# An antibody Fv against the UPF0250 protein EAZ43_06685

A tryptophan on a strand near the C-terminus is the landmark of this site on the UPF0250 protein EAZ43_06685, from Betaproteobacteria. The site also takes in neighboring strands, a helix and a loop with two lysines. All structures and outcomes here come from computation, not from experiment.

Target: MTDSTDKKPTLATSSLGPAGAETNFVFPTEYPLKIAGKNHPQLEATVVEIVRRHVADFDATTVTVRESKGGKYLAVSVTFTAQSKAQLDALYLDLTAHPDIVWAL

Starting design: VH: QVQLQESGPGLVKPSETLSLTCTVSGFSLSDYALHWVRQAPGKGLEWLGVIFDDFGTYYNTPFTSRLTISVDTSKNQFSLKLSSVTAADTAVYYCARDDEGTLDHWGQGTLVTVSS VL: EIVLTQSPDFQSVTPKEKVTITCRASQSINKNLHWYQQKPDQSPKLLIKHASTLQSGIPSRFSGSGSGTDFTLTINSLEAEDAATYYCQQNPYYPATFGQGTKLEIK

Structure prediction before any mutation:
């Protein structure tokens, strides 16, 4: 991990990231998912639908939404308890399959 | 009208920091993810990392300890710093714009040679 | 990390022939597979997005197909200008990865 910083925090300084090769997670864990998607009226609902397919008892009140600086995207933040790497991997696969989702962290 | 152009020194000494800048025009940096990709002479494309100004960065695993990607929206620039370089870091370095998961526009590339 | 394996590494082909290049992903990536062309001393150029969608300005002799783990780039009637190296790429399941490349030469 580099100690260098820029104007914004980098993923290199985060303890969390996209599901994949991360082997150091101890499950269950609170997982702060962040999605960038097209600024589309249904984007929040789309993200919630996808998360509910993978997370039992998902609490939709944890969802926050903001516009990107340029207004082209919505940033959707979701916090849930992740139970396994397999759950996260399946969630990220569904998220990245959706044409309105541009970036999932 | 979309353009990206890499700039920086073509020769870097071993153990020093490689520093490159990508200057963009024709689009807003805050609306796209921005990537660095390199290609060693005679070799394939190697993905280095990505920055999305409002959302963060992701670095390819071998580079997490040495690579920094940053953006300066006031200058229409994003940059790469790679520390502790060796001859294995000799490559053409490309910056690229990500539109909906695809690298739809690339810079011309700049060769960086790591040599004493 | 998702590994993309292209086949073949190299192919010498005759103009007007049909050319097929494959890319296999180490796990399912749905349709998140993109194809790039790189001519000598040039930047890569996007050809096909999301497995099968032709990028604007790319000749219709190029096409792509596949989903999941197995993907194909097809050039239906090869032209001399198509001599290049072709790369598949998956993105945005980070780290993004490229295939090793397939070099096409014209006989």
């Amino acid at each position: 991990m580099t100690d260098s910083t820029d104007k914004k925090p980098t993923l290199a300084t985060s303890s969390l990231g996209p599901a994949g090769a991360e082997t150091n997670f101890v499950f269950p864990t609170e997982y702060p998912l962040k999605i960038a998607g097209k600024n589309h009226p249904q984007l929040e609902a789309t993200v919630v639908e996808i998360v509910r397919r993978h997370v039992a008892d998902f609490d939709a009140t944890t969802v926050t939404v903001r516009e990107s600086k340029g207004g082209k995207y919505l940033a959707v933040s979701v916090t849930f308890t992740a139970q396994s790497k397999a759950q996260l991997d399946a969630l990220y696969l569904d998220l990245t399959a959706h044409p309105d989702i541009v970036w999932a962290l | 009208q979309v353009q990206l152009q890499e700039s920086g020194p073509g020769l870097v000494k071993p153990s020093e920091t490689l520093s490159l800048t990508c200057t963009v025009s024709g689009f807003s940096l805050s609306d796209y993810a921005l990537h660095w990709v390199r290609q060693a002479p005679g070799k394939g494309l190697e993905w280095l990392g990505v920055i999305f100004d409002d959302f963060g960065t992701y670095y390819n695993t071998p580079f997490t300890s040495r690579l920094t990607i940053s953006v300066d929206t006031s200058k229409n620039q994003f940059s790469l710093k790679l520390s502790s370089v060796t001859a294995a870091d000799t490559a053409v370095y490309y910056c690229a714009r990500d539109d909906e998961g695809t690298l739809d526009h690339w810079g011309q590339g700049t060769l960086v040679t790591v040599s004493s | 990390e998702i590994v993309l394996t292209q086949s073949p590494d190299f192919q010498s082909v005759t103009p007007k022939e049909k050319v097929t290049i494959t890319c296999r992903a180490s796990q399912s990536i749905n349709k998140n597979l993109h194809w790039y062309q790189q001519k000598p001393d040039q930047s890569p150029k996007l050809l096909i997005k999301h497995a099968s969608t032709l990028q604007s300005g790319i000749p219709s002799r190029f096409s792509g197909s596949g989903s999941g783990t197995d993907f194909t780039l097809t050039i239906n009637s090869l032209e001399a200008e198509d001599a290049a190296t072709y790369y598949c790429q998956q993105n945005p399941y980070y780290p993004a990865t490229f295939g090793q490349g397939t070099k096409l030469e014209i006989k």

Numbering is sequential along each chain and follows no antibody scheme. Binder residues carry the prefix VH or VL, and unprefixed residues belong to the target.

At the start, CDR-H1 and CDR-H2 meet the loop bearing K69 and K72. VH F52, VH F55 and VL Y94 rest against W103, while CDR-L1 and CDR-L3 reach the helix around T96.

## Round 1: VH Y32R and VH F52G

VH Y32R with VH F52G scores below the starting design. In CDR-H1, a tyrosine that hydrogen-bonds to K72 gives way to a positive charge beside that lysine. In CDR-H2, glycine removes the ring lying against Y73 and W103. Repulsion and lost packing are both plausible costs, and neither mutation is kept.

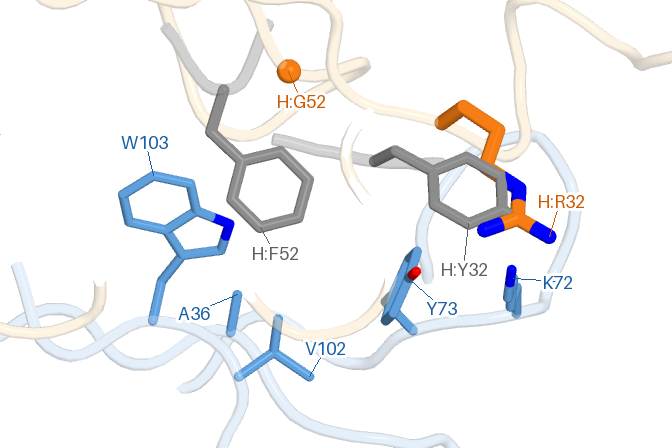
VH F52G and VH Y32R near A36, K72, Y73, V102 and W103, with old side chains gray, new ones orange and target residues blue. The close-ups each come from a single predicted structure, whose polar contacts are dashed; some don't hold up in repeat predictions, and the text doesn't count them.

## Round 2: VH S30L and VL Y94L

With VH S30L and VL Y94L, computed binding goes up, and this design becomes the running best. VH L30 still touches K69 and adds a backbone hydrogen bond with G70. VL L94, in CDR-L3, keeps the contact with W103. The Fv shifts, bringing VH H35 onto W103 and VH F52 onto L105, while VH Y32 loses its bond to K72. Either mutation could be behind the gain.

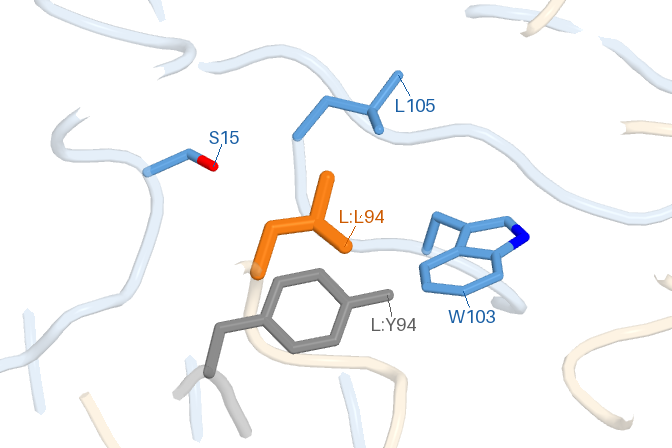
VL Y94L with S15, W103 and L105.

## Round 3: VH Y59K and VL Q27L

The pairing of VH Y59K and VL Q27L is disfavored by the calculation and dropped. VH Y59 has no lasting partner in the running best, and the lysine only grazes G20. In CDR-L1, the glutamine's contact with P18 becomes a leucine contact with L93. The pose moves and several contacts gained in round 2 disappear, including the G70 bond, which may explain the decline.

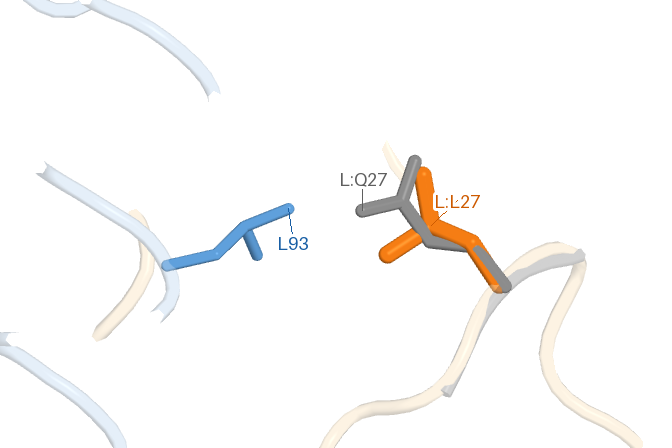
VL Q27L beside L93, with the old binder overlaid on the new pose.

## Round 4: VH D53G and VL N30I

VH D53G plus VL N30I scores far below the running best, which stands. Glycine gives up the aspartate's contact with K69. Isoleucine still meets A97, but its nonpolar side chain cannot reproduce the asparagine's hydrogen bonds to T96 and the L93 backbone. The loop and the helix thus lose partners together, and their shares of the damage cannot be separated.

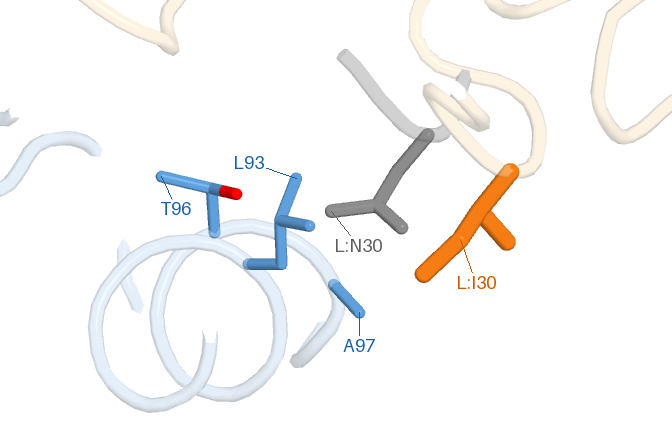
VL N30I with L93, T96 and A97.

## Round 5: VL Y93F and VL L94Y

When VL Y93F accompanies VL L94Y, computed binding goes down, so neither is retained. Phenylalanine stays against T96 but lacks the hydroxyl to bond with it, and the Y92 contact goes too. The restored VL Y94 settles on L16 instead of W103. As the pose changes, CDR-H3 also loses a contact with W103 and a hydrogen bond to Y73.

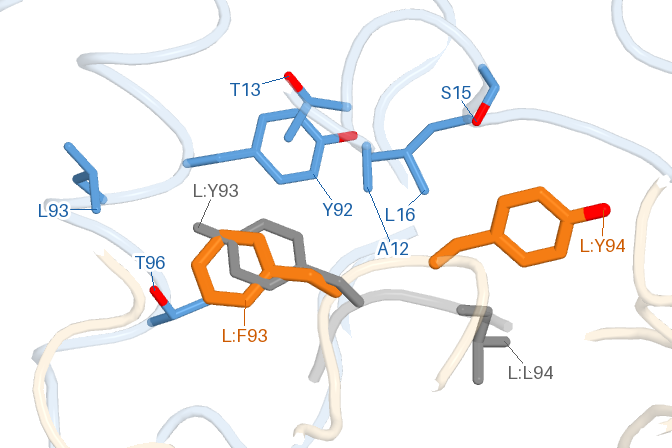
VL Y93F and VL L94Y with target residues including L16, Y92, L93 and T96.

## Round 6: VL P92I

VL P92I is favored by the calculation and joins the running best. Proline at this CDR-L3 position touches T96 and shares a backbone hydrogen bond with A104. Isoleucine preserves both and also reaches V102 and W103. The branched hydrophobic side chain probably fills the space between helix and strand better, outweighing a few contacts lost elsewhere as the Fv resettles.

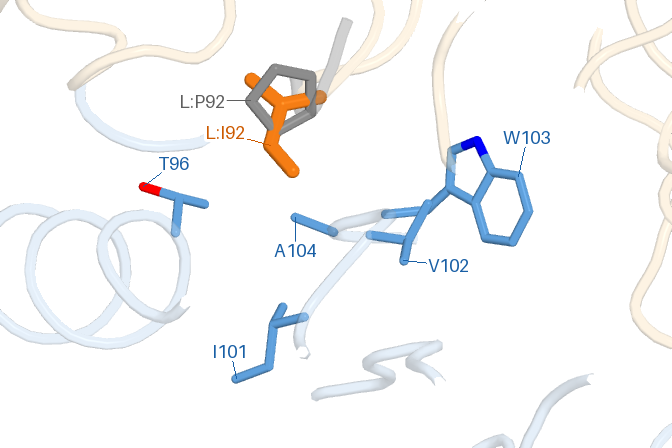
VL P92I with T96, I101, V102, W103 and A104.

## Round 7: VH G101M

VH G101M, in CDR-H3, sends computed binding sharply down and is discarded. Methionine presses against V102 and W103, which glycine only brushes. However, the pose shifts, and hydrogen bonds from VH L30 to G70 and from VH D53 to K69 are lost. The added bulk may push the Fv out of register with the loop, so a local gain in packing need not help the whole interface.

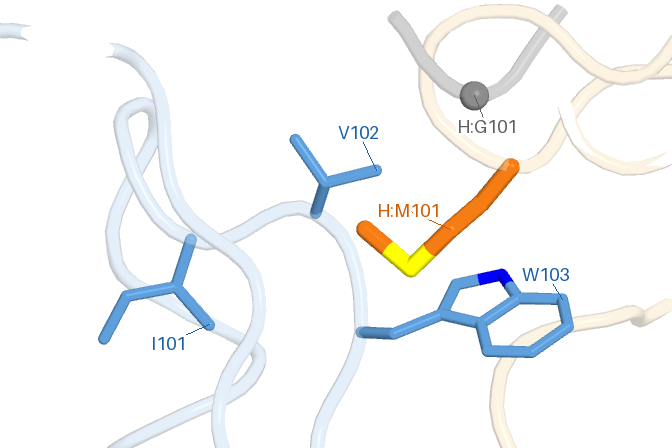
VH G101M with I101, V102 and W103.

## Round 8: VH D53N

VH D53N scores about level with the running best and is not adopted. Aspartate lies against K69 and bonds to its backbone, whereas asparagine hardly reaches it. Neighboring VH D54 picks up a hydrogen bond to that backbone, which may compensate.

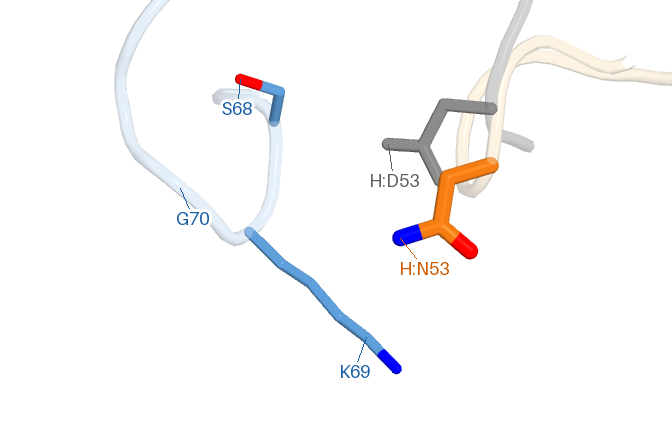
VH D53N with S68, K69 and G70.

## Round 9: VL Y93F

On its own, VL Y93F leaves computed binding essentially unchanged, and tyrosine stays. The ring keeps its contacts with Y92, T96 and A104, trading the T96 hydrogen bond for a contact with L16. The hydroxyl therefore looks dispensable. This casts suspicion on VL L94Y in round 5, although the background there differs.

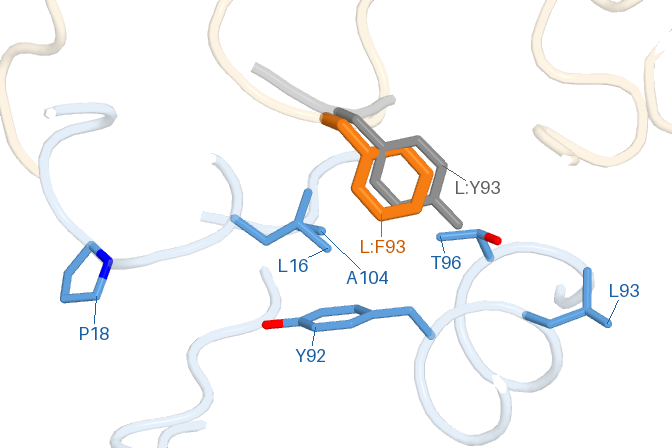
VL Y93F with L16, P18, Y92, L93, T96 and A104.

## Round 10: VH A33Q and VL N32Y

Together, VH A33Q and VL N32Y are strongly disfavored by the calculation, and both are left behind. The small CDR-H1 alanine sits against W103, while glutamine only skims W103 and Y73. The CDR-L1 tyrosine keeps a bond to the T96 backbone and adds others to the backbones of H98 and I101. A longer polar side chain may fit poorly beside W103, but the contacts do not readily explain so large a drop.

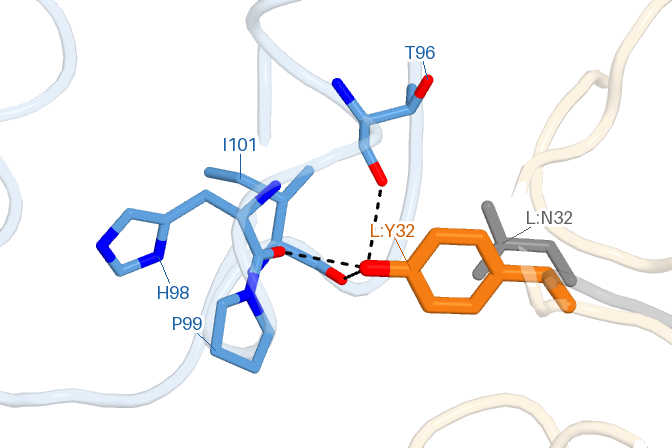
VL N32Y with T96, H98, P99 and I101.

## Round 11: VH D31S

VH D31S makes no appreciable difference to the calculation, and the running best keeps its aspartate. Both residues make only glancing contact with G70, K72 and Y73, so in this pose there seems little to gain or lose.

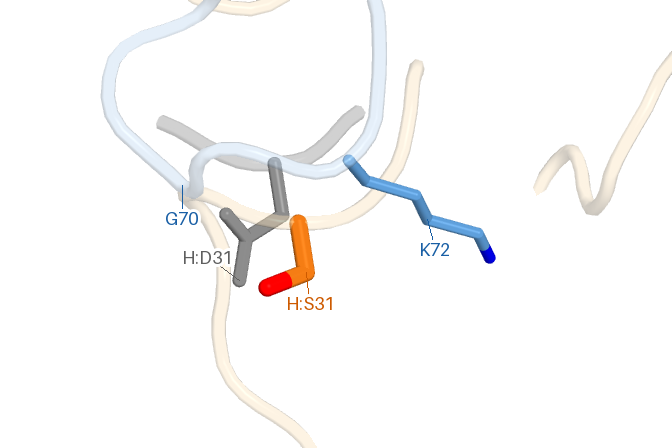
VH D31S with G70 and K72.

## Round 12: VH L30N and VH Y32D

VH L30N combined with VH Y32D scores above the running best, and both are carried forward. VH N30 keeps the backbone bond with G70 and adds one with K69. VH D32 forms a salt bridge with K72, which the tyrosine scarcely reaches. Between them, VH D31 now hydrogen-bonds to S68 and the G70 backbone, though CDR-H2 gives up some contact with K69. Charge complementarity would fit both this result and the arginine in round 1, but neither round isolates VH position 32.

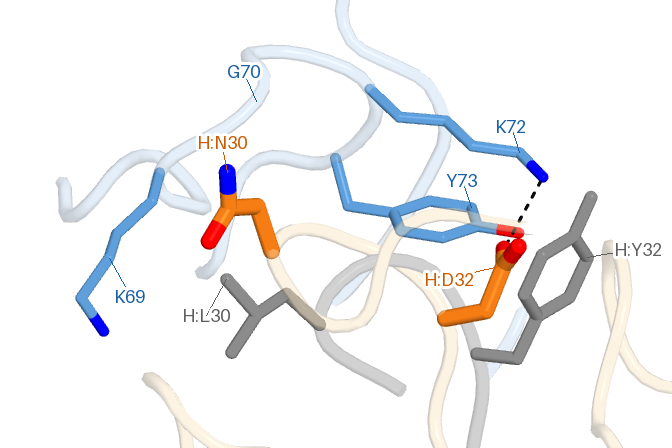
VH L30N and VH Y32D with K69, G70, K72 and Y73.

## Round 13: VH D31L and VH D99E

With VH D31L and VH D99E, computed binding goes down steeply, and the running best holds. VH D31 by now bonds to S68 and the backbones of G70, G71 and K72, whereas leucine finds no stable partner. In CDR-H3, glutamate preserves the aspartate's salt bridge with K72. The lost hydrogen bond network is therefore the likelier cause, at a position that appears unimportant in round 11, before its neighbors change.

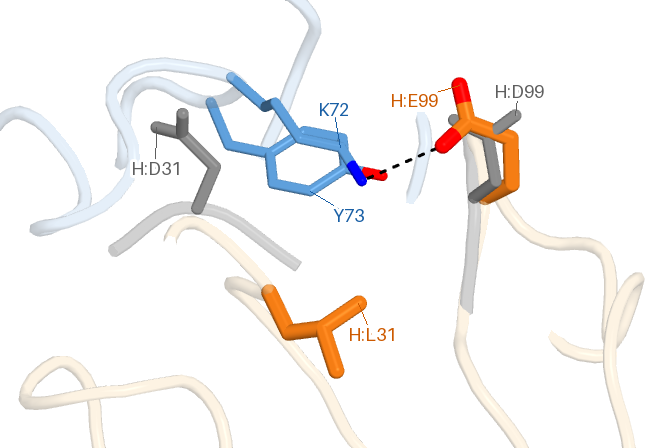
VH D31L and VH D99E with K72 and Y73, the old binder overlaid on the new pose.

## Round 14: VL N30G

VL N30G scores below the running best and is set aside. Asparagine bonds to T96 and the backbones of L93 and T96, and also touches A97. Glycine maintains none of this. The result suggests that this polar side chain helps hold the helix, consistent with round 4.

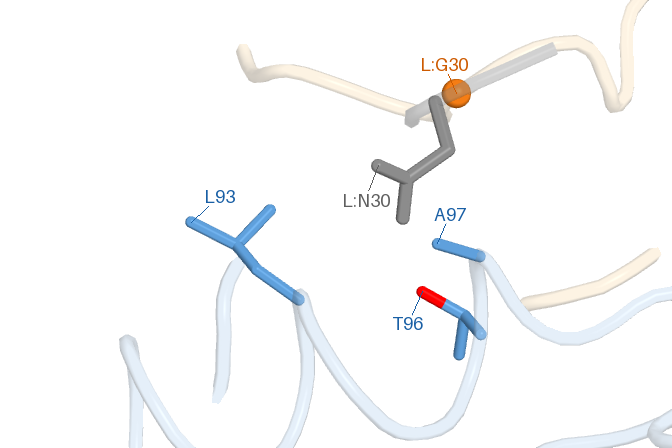
VL N30G with L93, T96 and A97.

## Round 15: VL I92P and VL Y93F

VL I92P with VL Y93F is heavily disfavored by the calculation, and neither is kept. Proline retains the A104 backbone bond but lets go of V102 and W103. Phenylalanine loses the T96 hydrogen bond and the A104 contact while meeting P18 and L93. Given the single mutations in rounds 6 and 9, losing the isoleucine is probably the main cost.

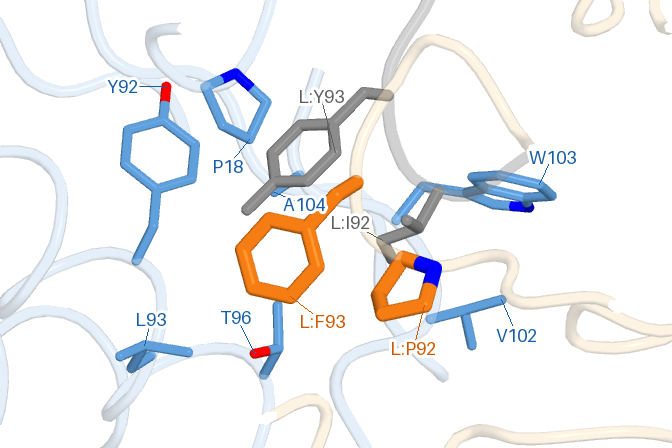
VL Y93F and VL I92P with P18, Y92, L93, T96, V102, W103 and A104.

## What the target wants from a binder

The best design overall is that of round 12, carrying VH S30N, VH Y32D, VL P92I and VL Y94L. It scores far above the start, and its interface is predicted with confidence.

Final design: VH: QVQLQESGPGLVKPSETLSLTCTVSGFSLNDDALHWVRQAPGKGLEWLGVIFDDFGTYYNTPFTSRLTISVDTSKNQFSLKLSSVTAADTAVYYCARDDEGTLDHWGQGTLVTVSS VL: EIVLTQSPDFQSVTPKEKVTITCRASQSINKNLHWYQQKPDQSPKLLIKHASTLQSGIPSRFSGSGSGTDFTLTINSLEAEDAATYYCQQNIYLPATFGQGTKLEIK

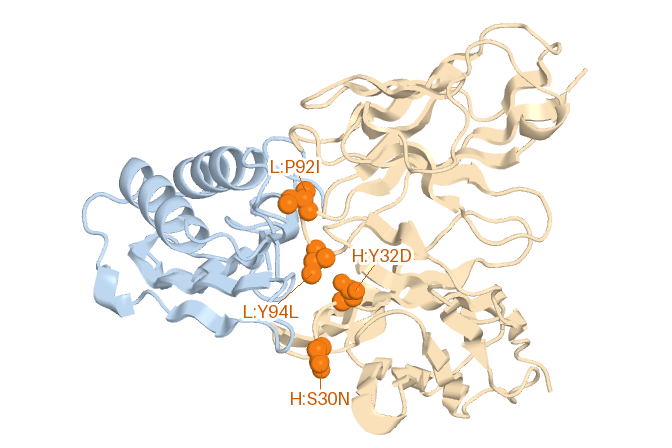
The whole final complex, with the target pale blue, the binder pale orange and side chains that differ from the start as orange spheres.

Along the basic loop and nearby strands, the predictions favor acidic and polar residues. VH D32 and VH D99 pair with K72, VH D53 and VH D54 with K69, and VH E100 with K38, while VH N30 and VH D31 bond to the loop backbone.

Around W103 they favor hydrophobic packing, most clearly from isoleucine at VL 92. VH F52 covers W103 and L105, and VH F55 spreads over A36, Y73 and A75. At the helix they favor a hydrogen-bonding asparagine at VL 30 and accept either tyrosine or phenylalanine at VL 93.

Single mutations argue against methionine at VH 101, glycine at VL 30 and proline at VL 92. Paired mutations suggest, less firmly, avoiding positive charge at VH 32, leucine at VH 31, glutamine at VH 33 and loss of the ring at VH 52.